# Reading a nanobody interface on DnrO

The nanobody covers a largely helical surface of the DnrO protein from Betaproteobacteria, where a nonpolar patch lies beside charged side chains and a neighboring loop.

Target sequence: MKSKYLGVLVSVAFLMSGVTQAAGSASEHQHHSHASSAPQTLQLNAGSKWKTDATLRQVMNDINQAMTKALPRIHRNEFSNEGYQALARTIGQEVAHAVEHCKLEPKADGMLHLLIAELMGGAEAMEGKTTASRKAGAVRVREALKAYGKYFQHPGWTVPRG

Starting nanobody: EVQLVESGGGVVQPGGSLRLSCAASGFTSYIFLMYWYRQAAGIERELIASISFAGVTEYVDSVKGRFTISRDNSENTMYLQMNSLRAEDTGLYYCAAREFGSSGILKEYWGQGTLVTVSS

The two are predicted to dock like this:
């Protein structure tokens, strides 16, 4: 049978402007990442950390606590696949709660979503669903927890030693 | 409704290049994780590359240095630049996205696939 794909795949000529309109907003604040032609990176809010709400702080505390309990066995290569899956489920549930309930200002929310992508990517690796090892998934989550403390206001925030 | 639509497949000589696209629509929030899978005839789908909303990428060893995954978050579009193509790269290429639901269980979304044929 000849492929149905012959002549169906139209060329997609996609012209993208890499320039975003940020002049008015950027003059009063530090640099902002926009969803344009390139992935955003974490940035401070004009040299200061982004404000958080109580929901986000509780979610991050729960993830941090779960990681703190698991990391010693992970480092010794004594953490089971079932342990990784349970940890990934906890992280996923907490992230889902934050996505549904957090009320941050739009720029802070954009920065938070960069962290959430890393938390989810790490959790997925912990489940064995990626090309990375489960242990690499835990490292990715820990690095996201470090970045959270660097960019977001969370009194008393500390991360597990890695 | 959530849809992922691949394009850019075709026939190419060994050593040639192709660029695949995946356009995502119908998502109500950011798409945190996107993937390319490959399926040769008679074989299970193989994850070959992934990219996060933050631009963090992962690749299987067989495509490292030859394939580049990228995304445009403003267009909800992901790309796969495939260089130095080989006969073993022939197959259907699928775009996928995964997210955790409120229960922490992964939910997967898939495109229809776009065919890449590498032949002399």
């Amino acid at each position: 049978m000849k492929s149905k794909y012959l002549g169906v795949l139209v060329s997609v000529a996609f012209l993208m402007s890499g320039v975003t309109q940020a002049a008015g907003s950027a003059s009063e604040h530090q640099h902002h990442s926009h969803a344009s032609s390139a992935p955003q990176t974490l940035q401070l809010n004009a040299g200061s950390k982004w404000k958080t709400d109580a929901t986000l702080r509780q979610v991050m505390n729960d993830i941090n606590q779960a990681m703190t309990k698991a990391l010693p066995r992970i480092h010794r290569n004594e953490f089971s696949n079932e342990g990784y899956q349970a940890l990934a489920r906890t992280i996923g549930q907490e992230v889902a709660h934050a996505v549904e309930h957090c009320k941050l200002e739009p720029k802070a929310d954009g920065m938070l979503h960069l962290l959430i992508a890393e938390l989810m990517g790490g959790a997925e690796a912990m489940e064995g669903k990626t090309t990375a090892s489960r242990k690499a998934g835990a490292v990715r989550v820990r690095e996201a927890l470090k970045a959270y403390g660097k960019y977001f206001q969370h009194p008393g925030w500390t991360v597990p030693r890695g | 409704e959530v849809q992922l639509v691949e394009s850019g497949g075709g026939v190419v000589q060994p050593g040639g290049s192709l660029r695949l696209s995946c356009a995502a629509s119908g998502f109500t929030s950011y798409i945190f994780l996107m993937y390319w899978y490959r399926q040769a005839a008679g074989i299970e789908r193989e994850l070959i590359a992934s990219i996060s909303f933050a631009g963090v990428t992962e690749y299987v060893d067989s495509v490292k240095g030859r394939f580049t995954i990228s995304r445009d978050n403003s267009e909800n579009t992901m790309y796969l630049q495939m260089n130095s193509l080989r006969a073993e790269d022939t197959g259907l290429y699928y775009c996928a996205a995964r997210e955790f639901g409120s229960s922490g269980i992964l939910k997967e979304y898939w495109g229809q696939g776009t065919l890449v044929t590498v032949s002399s």

Every structure and every effect on binding described here is computed rather than measured. Residues are numbered sequentially along each chain, without an antibody numbering scheme. Each mutant is made from the current lead, the best design so far, and compared with it.

## The CDR3 edge and CDR1

Should the mutant with G to Q at position 104 bind worse than the starting design? Yes, it is predicted to bind far worse. In CDR3, G104 only grazes target R89, G92 and Q93, and with glutamine there the binder cannot be placed reliably. The loop may need glycine's flexibility or its lack of a side chain.

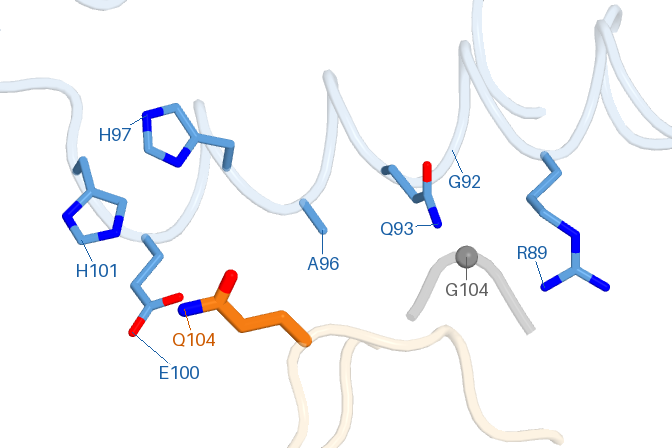
G to Q at binder position 104, with the old residue gray, the new one orange, and target residues including R89, G92 and Q93 blue. These views use one predicted model apiece and draw its polar contacts as dashes; some don't hold up in repeat predictions, and the text doesn't count them.

Is the effect of L to F at position 33 positive, negative or null? The predicted effect on affinity is strongly negative. L33 in CDR1 rests against target M120 and G121, whereas the mutant has no dependable binding pose. Target glycine lets a side chain come close to the helix backbone, and a rigid ring may not fit where leucine does.

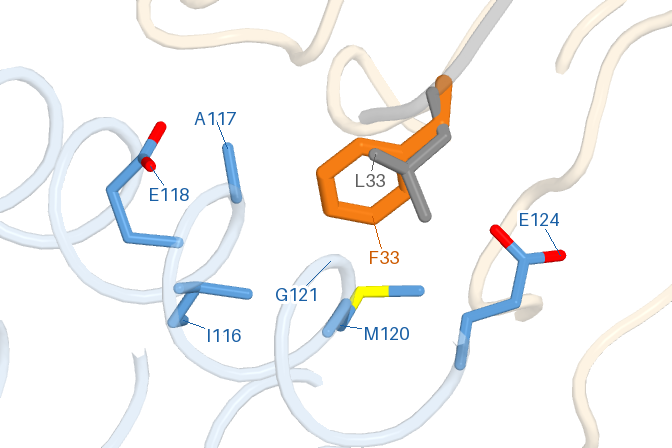
L to F at binder position 33, near target M120, G121 and E124.

## CDR2 against the target helix

What does A to N at position 54 do to binding strength? Modelled binding weakens sharply. The methyl group of binder A54 lies against target L114, and asparagine leaves the placement of the binder uncertain. A larger, polar group may be hard to accommodate beside that leucine in this pose.

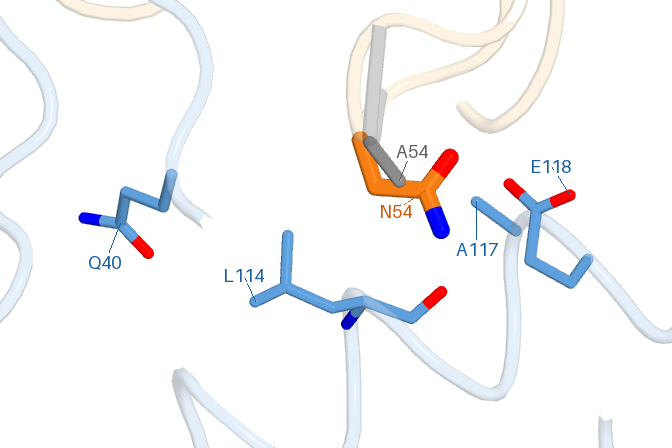
A to N at binder position 54, near target L114, A117 and E118.

Which way does A to L at position 54 shift affinity? Predicted affinity drops steeply, so the starting design remains the current lead. Leucine could in principle extend alanine's nonpolar contact with target L114, yet no reliable pose emerges. Since polar and nonpolar replacements both fare badly, size seems the likelier obstacle in this design.

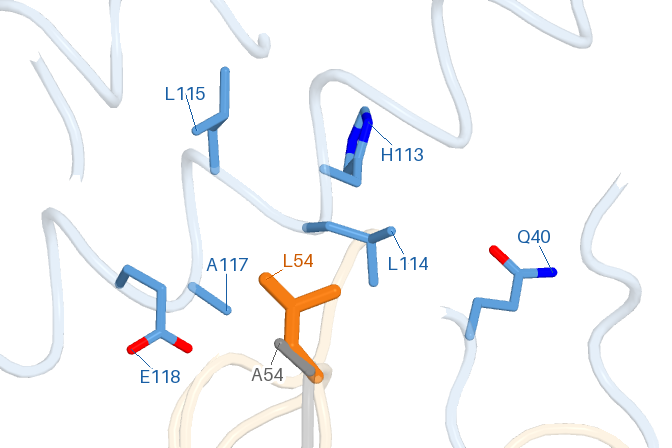
A to L at binder position 54, near target H113, L114 and E118.

Should F to L at position 53 be avoided? No, it is predicted to boost binding greatly, and this mutant becomes the current lead. Leucine meets the same target residues as phenylalanine, H113 and L114, but the binder repositions. Binder Y30 now reaches target G110, and binder N73 reaches target Q40. Meanwhile, binder F32 loses target H113 and I116, and binder V60 loses target T131. The smaller side chain may let the whole face settle more favorably.

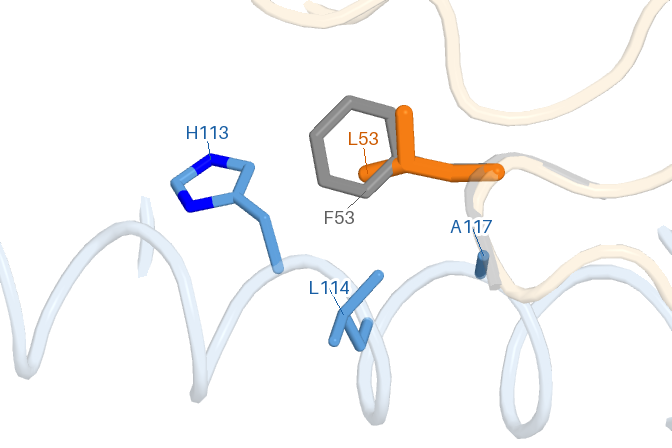
F to L at binder position 53, with target H113, L114 and A117.

## The nonpolar patch and its charged border

Should the mutant with F to L at position 32 bind worse than the current lead? No, it is expected to bind better, and the change is carried forward. This CDR1 residue keeps its contact with target A117 and trades target M120 for I116. As the pose adjusts, binder L53 and N73 meet target A38, and N73 gains a backbone hydrogen bond with target Q40. Leucine may fit the helix more easily than the ring does.

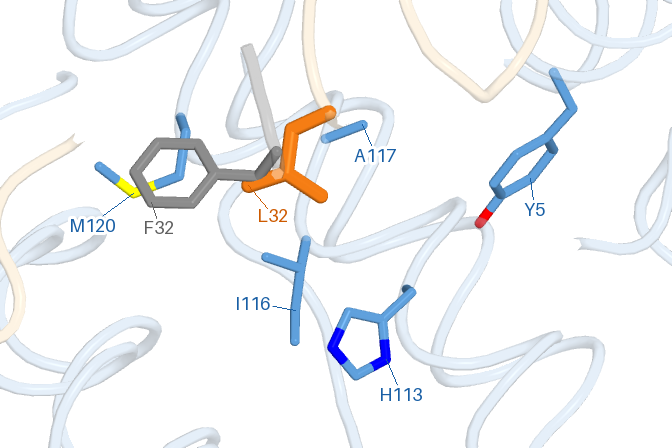
F to L at binder position 32, with target I116, A117 and M120.

Is R to K at position 98 positive, negative or neutral for affinity? The computed effect is positive, and this mutant becomes the current lead. Either side chain forms a salt bridge from CDR3 to target E124, so the charge pairing survives a shift in pose. Lysine's smaller charged tip may fit better, but the contacts alone do not explain the gain.

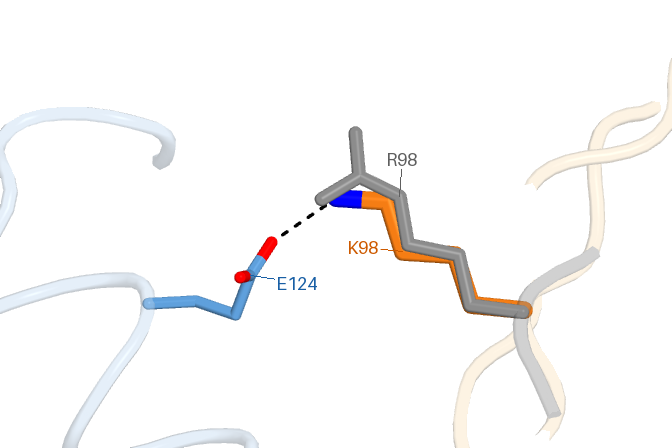
R to K at binder position 98, with target E124.

## CDR2 beside target E118

How does S to D at position 52 affect binding strength? Predicted binding falls by a wide margin. Binder S52 forms a hydrogen bond with target E118, while the aspartate mutant has no trustworthy pose. Extra bulk and a negative charge beside that glutamate are both plausible causes.

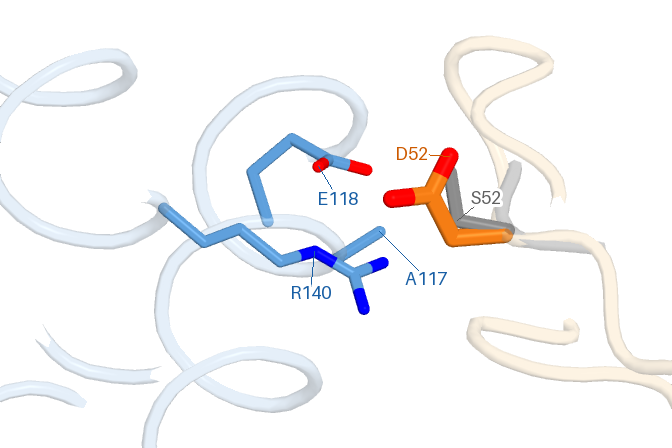
S to D at binder position 52, near target A117, E118 and R140.

In which direction does A to L at position 54 move affinity in the current lead? In neither: predicted affinity is about the same, and alanine stays. Leucine keeps alanine's contacts with target L114 and E118 and adds target L42 as the binder moves. The same change is very costly in the starting design, which suggests that the intervening changes have together made room for it.

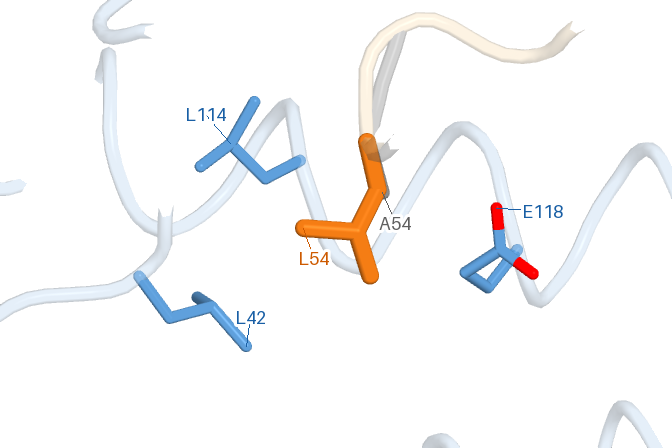
A to L at binder position 54, with target L42, L114 and E118.

Is S to G at position 52 a change to avoid? Not necessarily; it is modelled as neutral, though it is not adopted. Glycine gives up the hydrogen bond to target E118 and only brushes target E118 and R140. That bond therefore appears dispensable, and serine may suit this spot mainly because it is small.

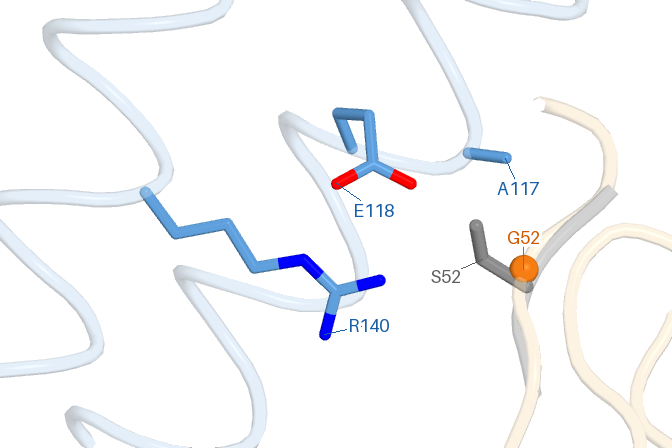
S to G at binder position 52, with target A117, E118 and R140.

## CDR1 and CDR3 near target A96 and V99

Would S to R at position 29 make the binder worse than the current lead? No, binding is expected to be about the same, and serine is retained. This CDR1 serine skims target A35, while arginine skims target V99. Neither makes a firm contact, which probably explains why the added length and charge matter so little.

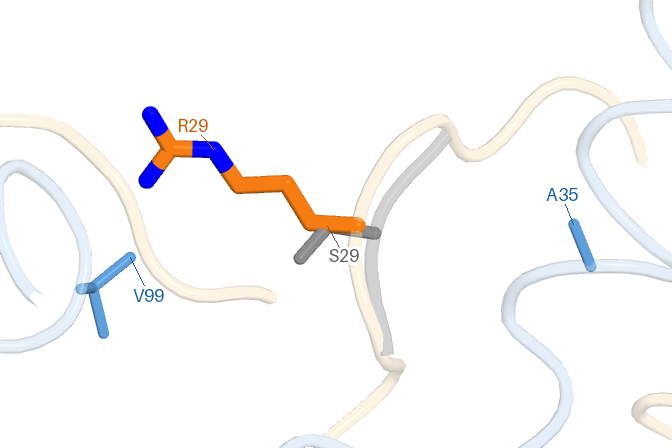
S to R at binder position 29, with target A35 and V99.

Does S to Y at position 103 have a positive, negative or null effect? The predicted effect is null, so the current lead stands. Binder S103 lies at the fringe of the interface by target A96, and tyrosine makes only glancing contact with target Q93 and A96. An aromatic ring seems to add little when it has no surface to settle on.

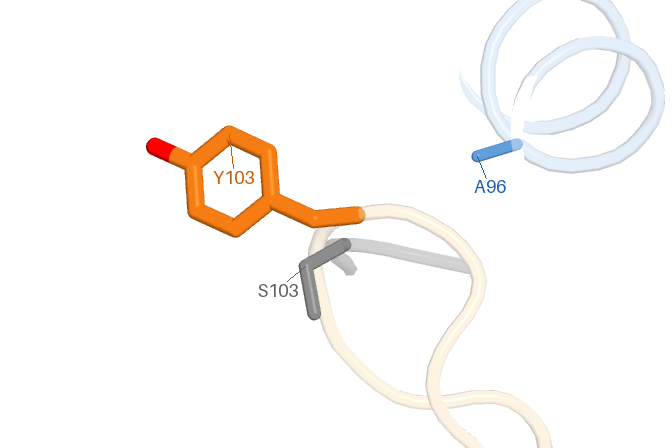
S to Y at binder position 103, with target A96.

What is the impact of F to T at position 100 on binding strength? Computed binding is essentially unaffected, and phenylalanine stays. Binder F100 spreads across target V95, A96, V99 and M120, whereas threonine keeps only V99 in a shifted pose. Losing so much nonpolar contact would usually carry a cost, and the contacts do not explain why none appears.

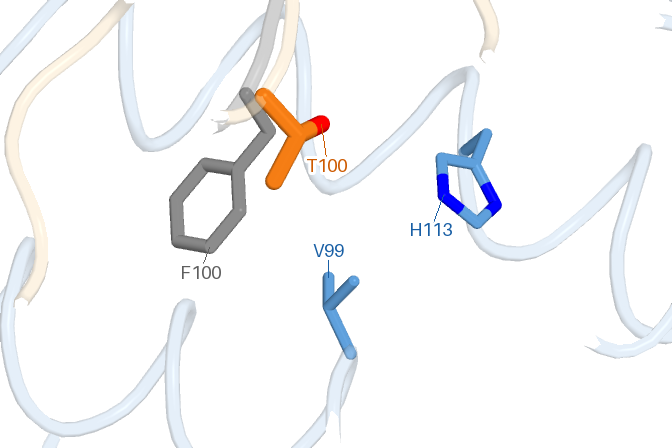
F to T at binder position 100, with target V99 and H113.

## CDR2 between the target's helices and loop

Which way does Y to E at position 59 push affinity? Neither way; predicted affinity holds roughly steady, and the change is not kept. Binder Y59 only grazes target T131, and glutamate has no consistent partner on the target. Binder L47 in the framework also loses contact with target T130, suggesting that this edge tolerates some loosening.

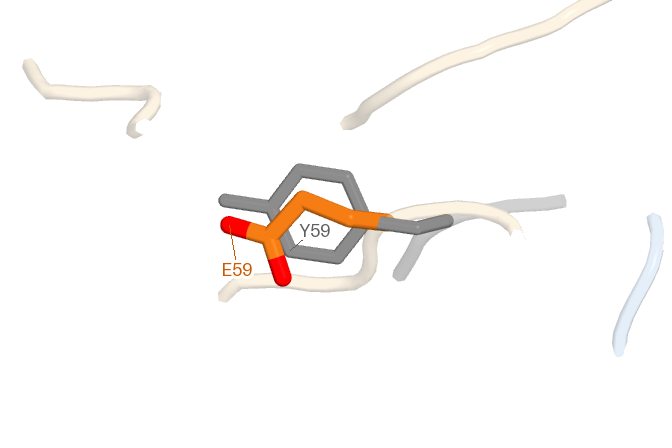
Y to E at binder position 59, with no target residue close enough to be drawn.

Should S to M at position 52 be avoided? Yes, modelled binding drops sharply. Methionine replaces the hydrogen bond to target E118 with packing against target E118, G121 and R140. Glycine loses that bond without penalty, so the likelier problem is a long nonpolar side chain crowding a tight, charged site.

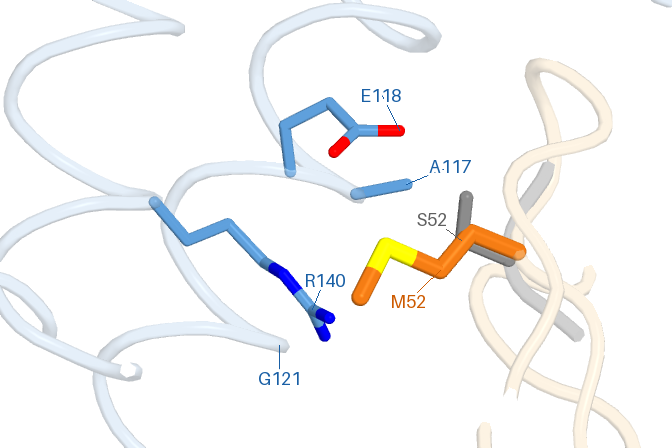
S to M at binder position 52, with target E118, G121 and R140.

Should the mutant with Y to L at position 59 bind worse than the current lead? No, it is predicted to bind about as well, and tyrosine remains. The faint contact with target T131 disappears, the pose moves, and binder L47 again parts from target T130. With both charged and nonpolar replacements tolerated, this position appears to contribute little.

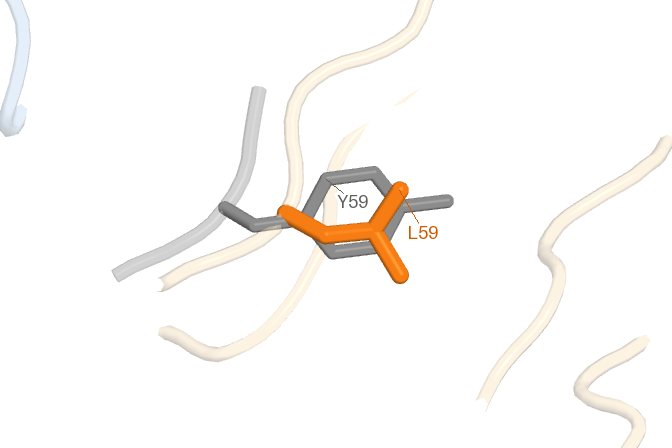
Y to L at binder position 59, with no target residue near enough to show.

Is the effect of S to Q at position 52 positive, negative or null? It is predicted to be strongly negative, so serine stays. Glutamine rests on target A117 and does not keep serine's hydrogen bond to target E118. In the altered pose, binder V56 loses target E118, while binder E58 gains a hydrogen bond to target T130 and packing against target R140. Acidic, nonpolar and neutral polar replacements all fare badly when larger than serine, which points to limited space.

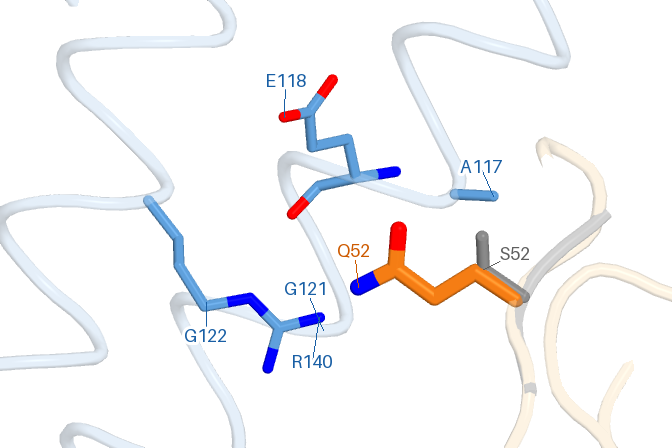
S to Q at binder position 52, with target A117, E118 and R140.

## The interface as a whole

The best design overall combines F to L at position 53, F to L at position 32 and R to K at position 98. It is predicted to bind far better than the starting design, and its interface is modelled with confidence.

Final nanobody: EVQLVESGGGVVQPGGSLRLSCAASGFTSYILLMYWYRQAAGIERELIASISLAGVTEYVDSVKGRFTISRDNSENTMYLQMNSLRAEDTGLYYCAAKEFGSSGILKEYWGQGTLVTVSS

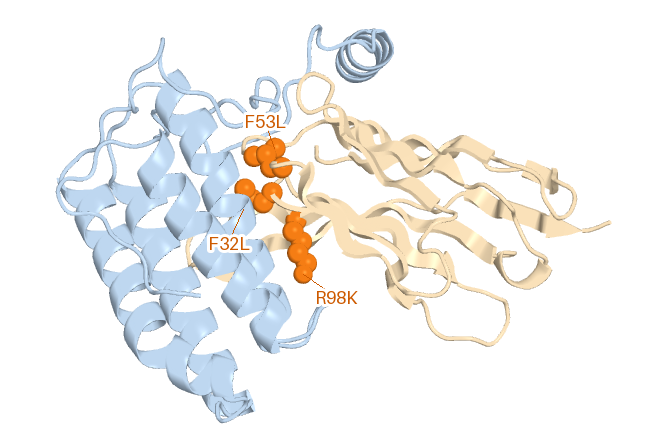
The final complex, with the target pale blue, the binder pale orange, and the changed binder side chains L32, L53 and K98 as orange spheres.

The predictions favor medium-sized nonpolar side chains along the target helix from H113 to G121. Binder L32 covers target I116 and A117, binder L33 sits over target G121, and binder L53 meets target H113, L114 and A38. Leucine outperforms phenylalanine at all three positions. Binder Y30, R71 and N73 extend the interface onto the target loop from H34 to Q40, although their own contributions are untested.

At the charged border, the favored design pairs binder K98 with target E124 and binder E58 with target R140. Lysine is preferred to arginine at position 98, while position 58 is not varied. Binder positions 29, 59, 100 and 103 accept the changes tried without a predicted gain.

Elsewhere the predictions favor small binder residues: serine or glycine at 52, alanine as the safer choice at 54, and glycine over glutamine at 104. They argue against aspartate, methionine or glutamine beside target E118, and against assuming that a side chain tolerated in one pose will fit in another.